Side-chain swaps in a nanobody designed against YtxJ

The target was the bacillithiol system redox-active protein YtxJ from Bacteroidota, with this sequence: MNWRSLNSEGDLNDIIEDSHQHPQAILKHSTRCGISAMVKKRLELQWEAKNPKISIYILDLLANRELSNTIAQKFDIQHESPQLILLQNGVSTYHASHIGISSSAVAKHIQS

The starting nanobody, numbered sequentially like the target, was: QVQLVESGGGLVQAGGSLRLSCAASRSSSRILVMGWYRQAPGKQRELVADIDINGDTVYADSVKGRFTIARDNAKNTAYLQMNSLKPEDTAVYYCNAVVYYRRLIQLWGQGTQVTVSS

The two are predicted to dock like this:
């Protein structure tokens, strides 16, 4: 699995636009947090099998605090770390935080 | 205080089986994830398998189909059944848990040697 980075508002705008063609996921991730590292690894091992048609992006929270705040404000989702946000048709349809993040849970929300 | 008590491990011939156990010593905390990491000499520690409170499991690609993780919530214990062992499975295996005790914390066991001879 290869992570794509979300580093700019331009990247975010592209992801939102692409969500009209197929689902997009954003993982807010802290490189200094052991639970965030575990969640990231769990996604790495299962994502391609569970969610092959969902593009997933990683946002490094230490490097992108302002962009993280923009995402929280834009989608009205209180910031958490780690946090996964699922976008479909330009809006957030699902989010989860901490140990609640799983590839299987994301898969279930594509069909709701 | 929550402590992880590990058992199992040892020396086995290639193709053999071992079963690791990891028990949390106190039950007042909610055990959200339990699992194993392993570290071979000269390599970084890697996830082998884990299981969350809902029974959702994750396996490293190198062990899929050979290892099975399960948990007994009544005993706060996880088990790793390791079948069809290969020499490349030789490592120190560390139990890991994520628990809620006033906050989320990650706990590690002391490690258990598994040696697979060819």

Every structure here was computed, and every verdict on binding came from those predicted structures, not from measurement.

The first mutant had glycine in place of the binder's Asp50, which formed a salt bridge with the target's Arg42, and phenylalanine in place of Leu104, which lay against the target's Ile35 and His98. Predicted affinity fell sharply relative to the starting design, the initial baseline. No reliable bound structure emerged. Losing the charge pair was a plausible cause, though the two swaps could not be separated.

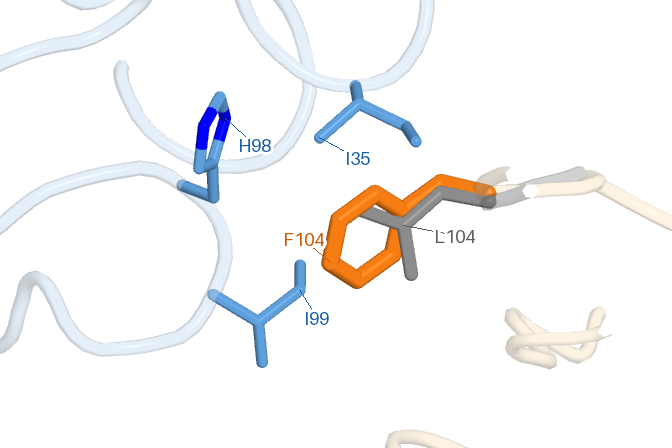
Phenylalanine in place of Leu104, overlaid on the baseline pose near target Ile35, His98 and Ile99, with the old side chain gray, the new one orange and target residues blue. Throughout, dashed lines are the polar contacts of just the one model drawn; the text follows the consensus of the predictions, so the two can differ.

The next mutant put tyrosine in place of Leu104, in CDR3, beside the target's Ile35 and His98. It was predicted to bind better and became the baseline. Tyr104 kept both contacts and added the target's Ile99, while the binder's Gln106 settled against the target's Met38. The broad aromatic ring probably covered more of this largely nonpolar patch.

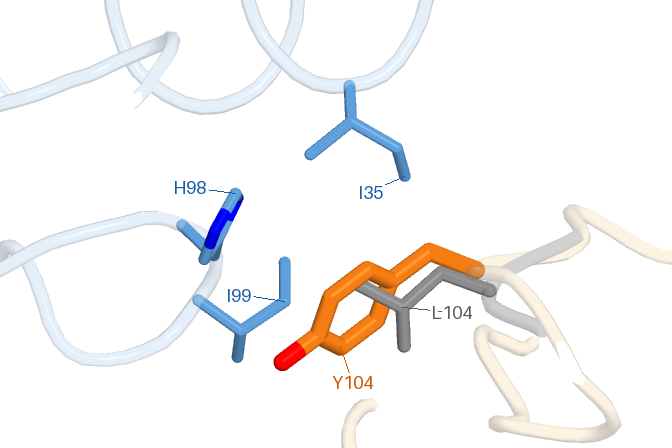
Tyrosine in place of Leu104, with target Ile35, His98 and Ile99.

Proline was then put in place of Thr57, a CDR2 residue that grazed the target's Gln46. In the model, this left the binder no better or worse at binding, and the baseline stood. Pro57 made a backbone hydrogen bond to Gln46, a kind of contact that need not depend on the side chain.

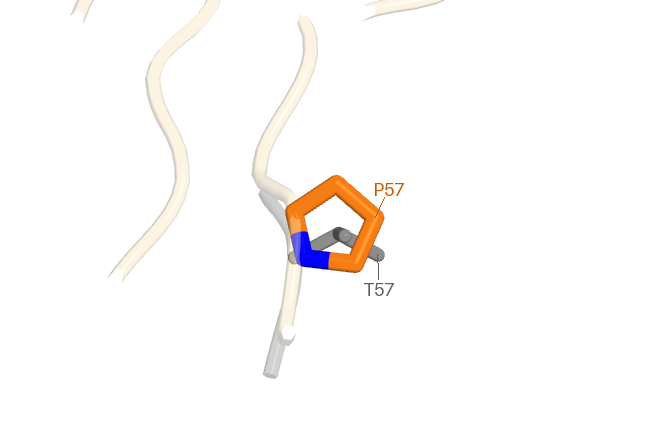
Proline in place of Thr57, with no target residue close enough to be drawn.

Lysine in place of Asp52 was combined with leucine in place of Tyr59. In the baseline, the old residues only brushed the target's Arg42 and Leu45, respectively. The modelled interface was plausibly more stable, and both swaps were carried forward. Lys52 lay along Arg42 despite their like charges and hydrogen-bonded to the backbone of the target's Ile99 and Ile101, whereas Leu59 stayed peripheral. The binder's Asp56 gained a salt bridge with Arg42, and its Leu32 met the target's Ile99 as Val33 and Val98 left that residue. Lysine's long reach to the backbone may have outweighed the repulsion, although neither swap was tested alone.

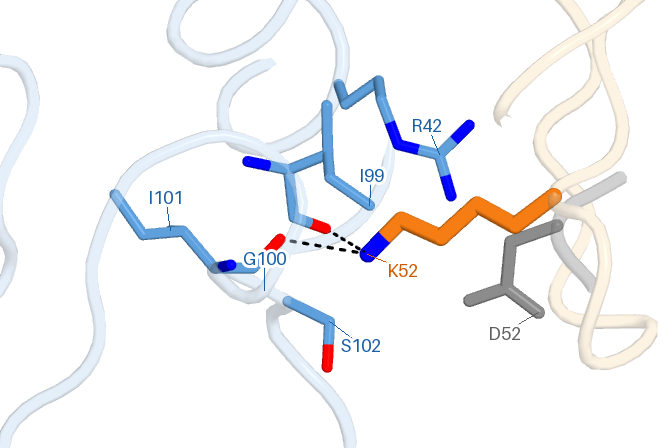
Lysine in place of Asp52, with target Arg42, Ile99, Gly100, Ile101 and Ser102.

Tyrosine was next put in place of Asp50, the partner of the target's Arg42. In predicted binding, the advantage went to the baseline by a wide margin. The mutant had no dependable pose, suggesting that a bulky, neutral ring could not stand in for the small carboxylate.

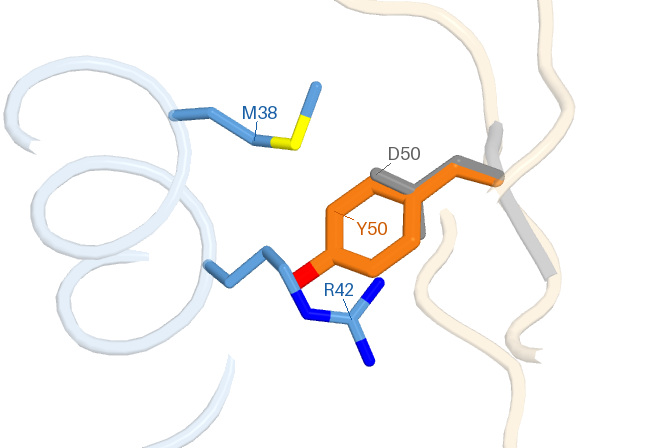
Tyrosine in place of Asp50, overlaid on the baseline pose near target Met38 and Arg42.

Another mutant had tryptophan in place of Asn96, which had no consistent target contact, and isoleucine in place of Val98, which rested on the target's Met38. It was predicted to bind much more weakly than the baseline. Trp96 now touched Met38 and Ile98 touched the target's Ile35, but the binder's Gln106 lost a hydrogen bond to the backbone of the target's Gly34. The added bulk may have displaced CDR3.

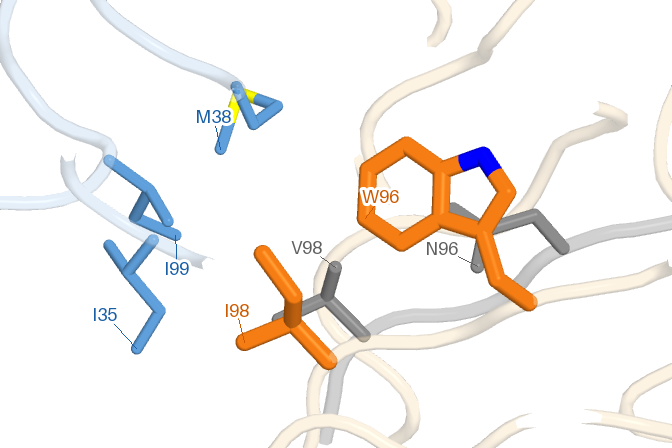
Isoleucine in place of Val98 and tryptophan in place of Asn96, with target Ile35, Met38 and Ile99.

Isoleucine in place of Val98, on the target's Met38, was also paired with isoleucine in place of Leu59, at the fringe of the target's Leu45. Predicted affinity went down. Ile59 remained marginal, while Ile98 reached the target's Ile35, Met38 and Ile99, and the binder's Val33 regained Ile99. Yet Gln106 again lost its bond to the target's Gly34, hinting that a larger residue 98 disturbed its neighbors.

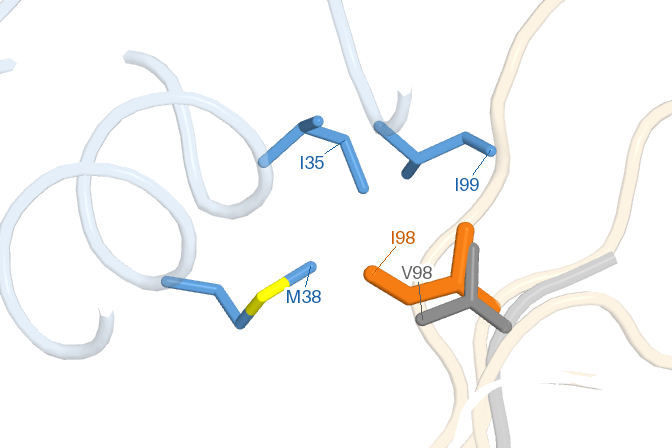
Isoleucine in place of Val98, with target Ile35, Met38 and Ile99.

Valine in place of Asp50 came with leucine in place of Lys52. Both old residues met the target's Arg42, and the lysine also bonded to the backbone of its Ile99 and Ile101. The mutant was predicted to bind far worse, and it could not be placed with confidence. Nonpolar side chains could supply neither the salt bridge nor the hydrogen bonds, a likely explanation.

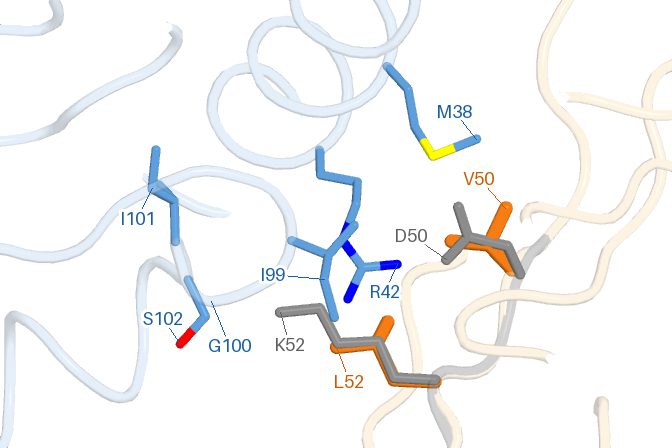
Leucine in place of Lys52 and valine in place of Asp50, overlaid on the baseline pose near target Met38, Arg42, Ile99, Gly100, Ile101 and Ser102.

Alanine in place of Lys52, which spanned the target's Arg42, Ile99 and Ile101, was tried with proline in place of Thr57, now backbone-bonded to the target's Gln46. In the model, the pair left the binder worse at binding. Pro57 kept its bond, and the binder's Lys64 gained one to the backbone of the target's Leu45. However, Ala52 hardly reached Arg42, and the binder's Asp56 lost its salt bridge. Since the proline had been neutral earlier, the shortened residue 52 was the likelier cause.

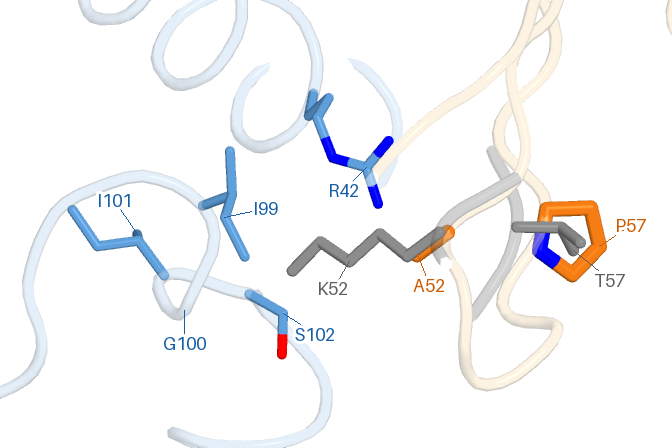
Alanine in place of Lys52 and proline in place of Thr57, with target Arg42, Ile99, Gly100, Ile101 and Ser102.

The following mutant had valine in place of Leu32 and proline in place of Val98, residues that touched the target's Ile99 and Met38, respectively. Its predicted interface was much less stable, with no trustworthy pose. Valine may have been too short, or proline may have distorted the CDR3 backbone.

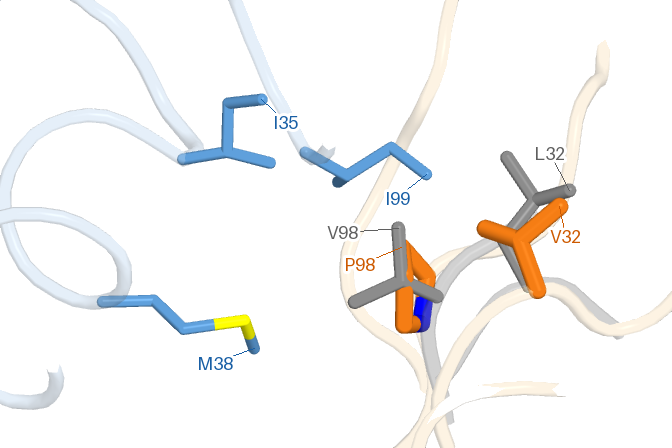
Proline in place of Val98 and valine in place of Leu32, overlaid on the baseline pose near target Ile35, Met38 and Ile99.

Tryptophan in place of Leu32, the CDR1 contact with the target's Ile99, was combined with asparagine in place of Leu59, which skimmed the target's Leu45. The advantage in predicted binding went to the mutant, which became the baseline. Trp32 stayed on Ile99 and Asn59 remained peripheral, while the binder's Gln106 traded its hydrogen bond to the target's Gly34 for packing against it. The large indole ring may have covered Ile99 more fully.

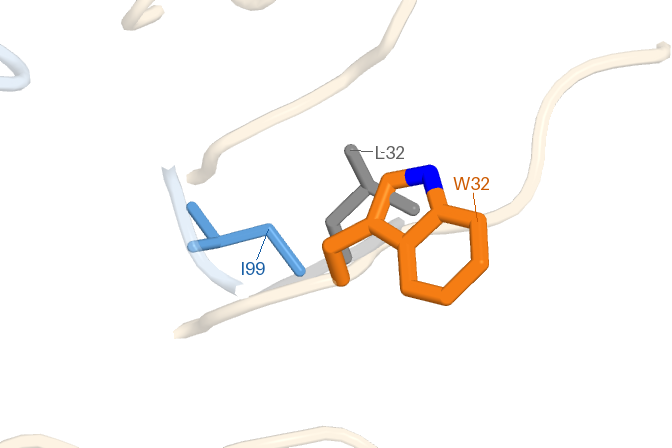
Tryptophan in place of Leu32, with target Ile99.

Glutamine was then put in place of Asp50, still paired with the target's Arg42. The mutant was expected to bind far more weakly than the baseline. No convincing complex formed in the model, so a polar but uncharged side chain seemed insufficient here.

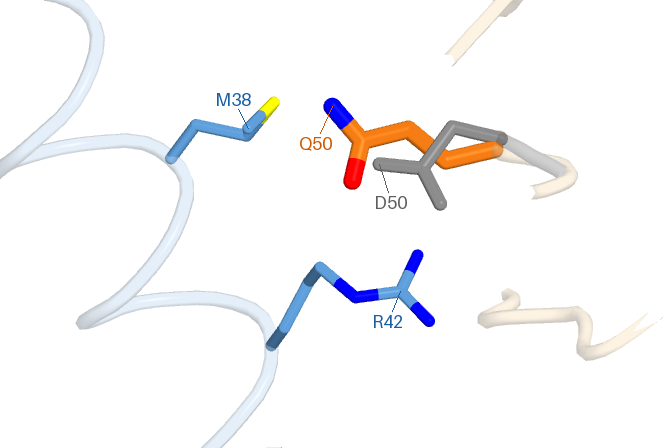
Glutamine in place of Asp50, overlaid on the baseline pose near target Met38 and Arg42.

Asparagine in place of Asp50 was tried with isoleucine in place of Thr57, altering the partners of the target's Arg42 and Gln46. Predicted affinity dropped steeply, and the pose was again uncertain. Asparagine has nearly the shape of aspartate, which pointed to the missing charge, though the isoleucine may have contributed.

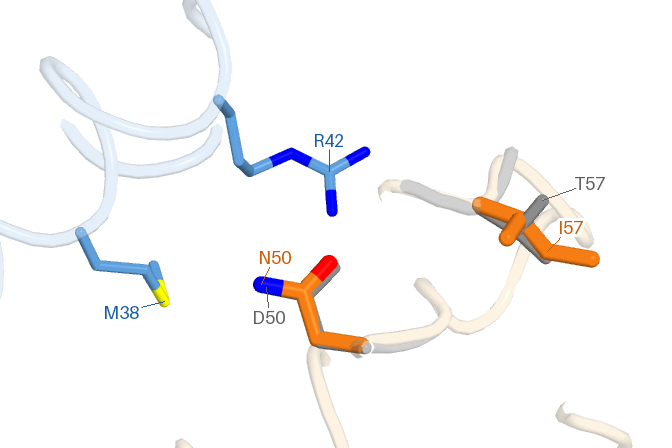
Asparagine in place of Asp50 and isoleucine in place of Thr57, overlaid on the baseline pose near target Met38 and Arg42.

One mutant had alanine in place of both Lys52, which linked the target's Arg42 to its Ile99 and Ile101, and Val58, which lay on the target's Arg42, Leu45 and Gln46. It was predicted to bind far worse. Ala58 kept the same neighbors, but Ala52 made no backbone bonds and scarcely met Arg42, and the binder's Gln106 left the target's Gly34. Trimming both side chains probably loosened the fit around Arg42.

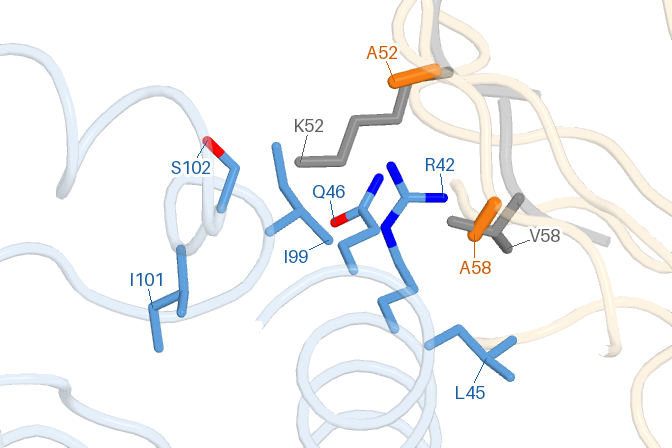
Alanine in place of both Val58 and Lys52, with target Arg42, Leu45, Gln46, Ile99, Ile101 and Ser102.

Leucine was put in place of Val98, which now sat on the target's Ile35 and Met38. In the model, this left the binder much worse at binding. Leu98 added the target's Ile99, but the binder's Tyr104 lost that same contact and Gln106 lost the target's Gly34. Like isoleucine, leucine seemed to gain contact at its neighbors' expense.

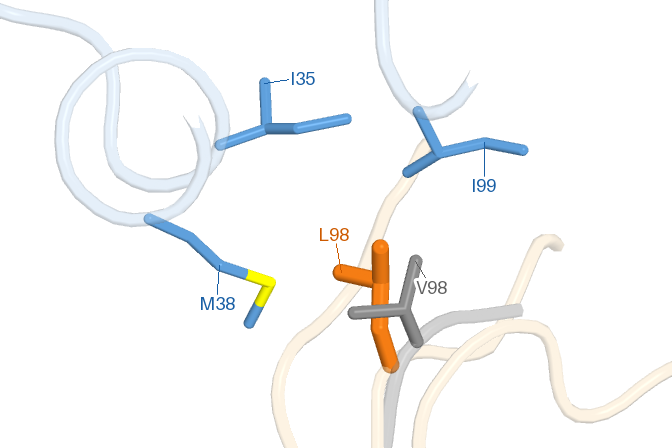
Leucine in place of Val98, with target Ile35, Met38 and Ile99.

Leucine was next restored in place of Trp32, on the target's Ile99. The modelled interface was plausibly less stable. Leu32 still touched Ile99, and the binder's Gln106 recovered its bond to the target's Gly34, but Val33 lost the target's Met38. Because Asn59 was retained, this comparison showed that the tryptophan itself helped, perhaps through its larger surface.

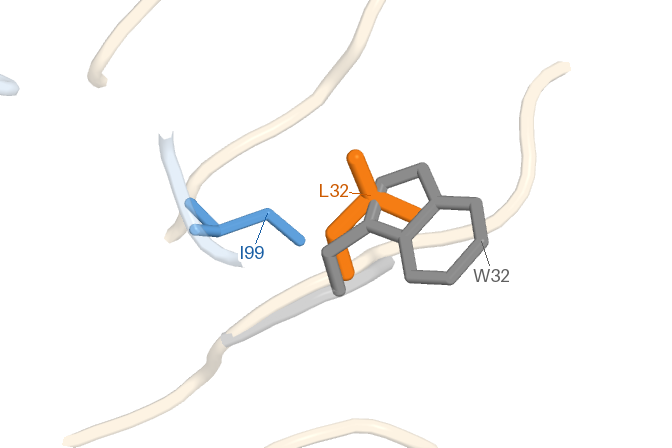
Leucine in place of Trp32, with target Ile99.

Aspartate in place of Lys52, the link to the target's Arg42, Ile99 and Ile101, came with valine in place of Gln106, which lay against the target's Gly34 and Ile35. Predicted binding strongly favored the baseline. Asp52 formed a salt bridge with Arg42 but lacked the backbone bonds, and Val106 only grazed Ile35. The new charge pair apparently could not repay the combined losses.

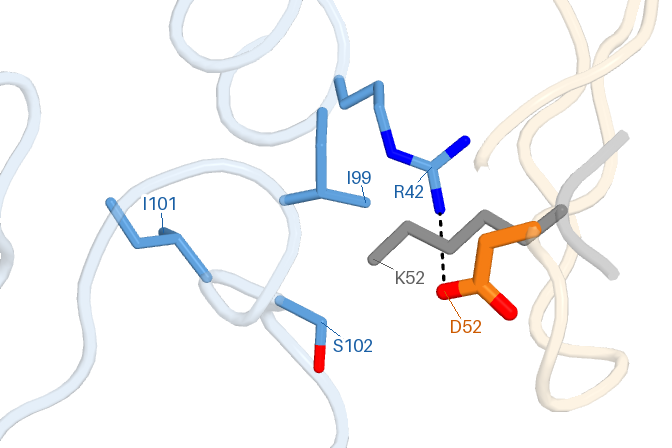
Aspartate in place of Lys52, with target Arg42, Ile99, Ile101 and Ser102.

Leucine was also put in place of both Trp32, on the target's Ile99, and Lys52, beside the target's Arg42 and bonded to its Ile99 and Ile101. The mutant was predicted to bind more weakly. Leu32 had no consistent contact, Leu52 lay on Arg42 without hydrogen bonds, and the binder's Gln106 left the target's Gly34. Removing the tryptophan alone had already been costly, so the lysine's share was unclear.

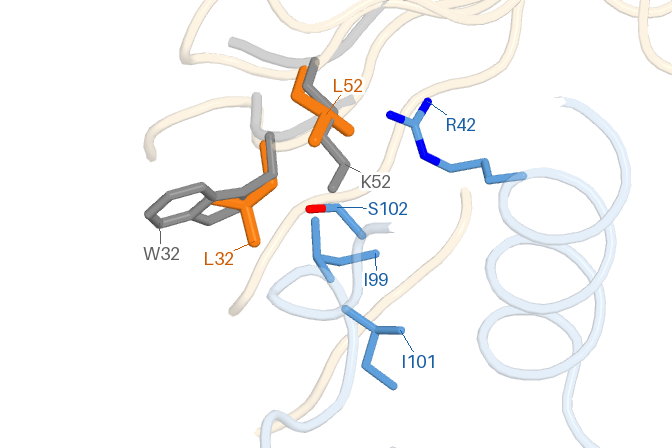
Leucine in place of both Lys52 and Trp32, with target Arg42, Ile99, Ile101 and Ser102.

Glutamate in place of Asp50, the salt-bridge partner of the target's Arg42, was paired with proline in place of Val58, which touched the target's Arg42, Leu45 and Gln46. Predicted affinity fell sharply, and no reliable pose was found. Glutamate kept the charge, so its extra length may have spoiled the geometry, or proline may have disrupted the backbone.

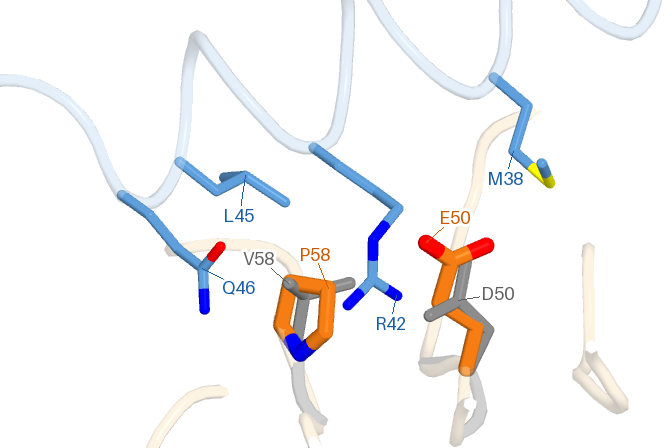
Proline in place of Val58 and glutamate in place of Asp50, overlaid on the baseline pose near target Met38, Arg42, Leu45 and Gln46.

The best design overall carried Trp32, Lys52, Asn59 and Tyr104. It had a confidently modelled interface and was predicted to bind far better than the starting nanobody. Its sequence was: QVQLVESGGGLVQAGGSLRLSCAASRSSSRIWVMGWYRQAPGKQRELVADIKINGDTVNADSVKGRFTIARDNAKNTAYLQMNSLKPEDTAVYYCNAVVYYRRYIQLWGQGTQVTVSS

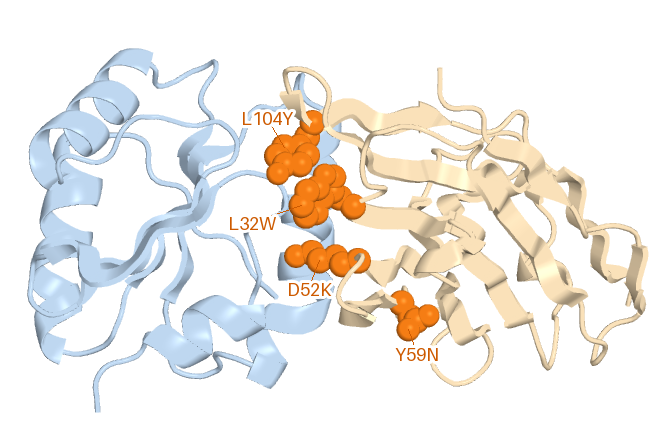
The whole final complex, with the target pale blue, the binder pale orange and side chains that differ from the start shown as orange spheres.

The predictions favored a binder that surrounded the target's helical Arg42. The binder's Asp50 supplied a short, negative partner that was never successfully replaced, Asp56 added a second salt bridge, and Val58 covered Arg42 and the neighboring Leu45 and Gln46. At binder position 52, a long hydrogen-bond donor reaching the target's loop backbone at Ile99 and Ile101 appeared preferable, although it was never varied alone. The binder's Leu47 rested on the target's Lys41 but was untested, and positions 57 and 59 seemed more forgiving.

On the target's nonpolar patch of Ile35, Met38 and Ile99, the predictions favored aromatic rings at binder positions 32 and 104, specifically tryptophan and tyrosine. They also favored a compact valine at binder position 98, with Val33 on the target's Met38 and Gln106 against its Gly34 and Ile35. The changes to avoid were removing the charge of Asp50, enlarging Val98, shrinking Trp32 and, less certainly, shortening Lys52 or putting proline at 58 or 98.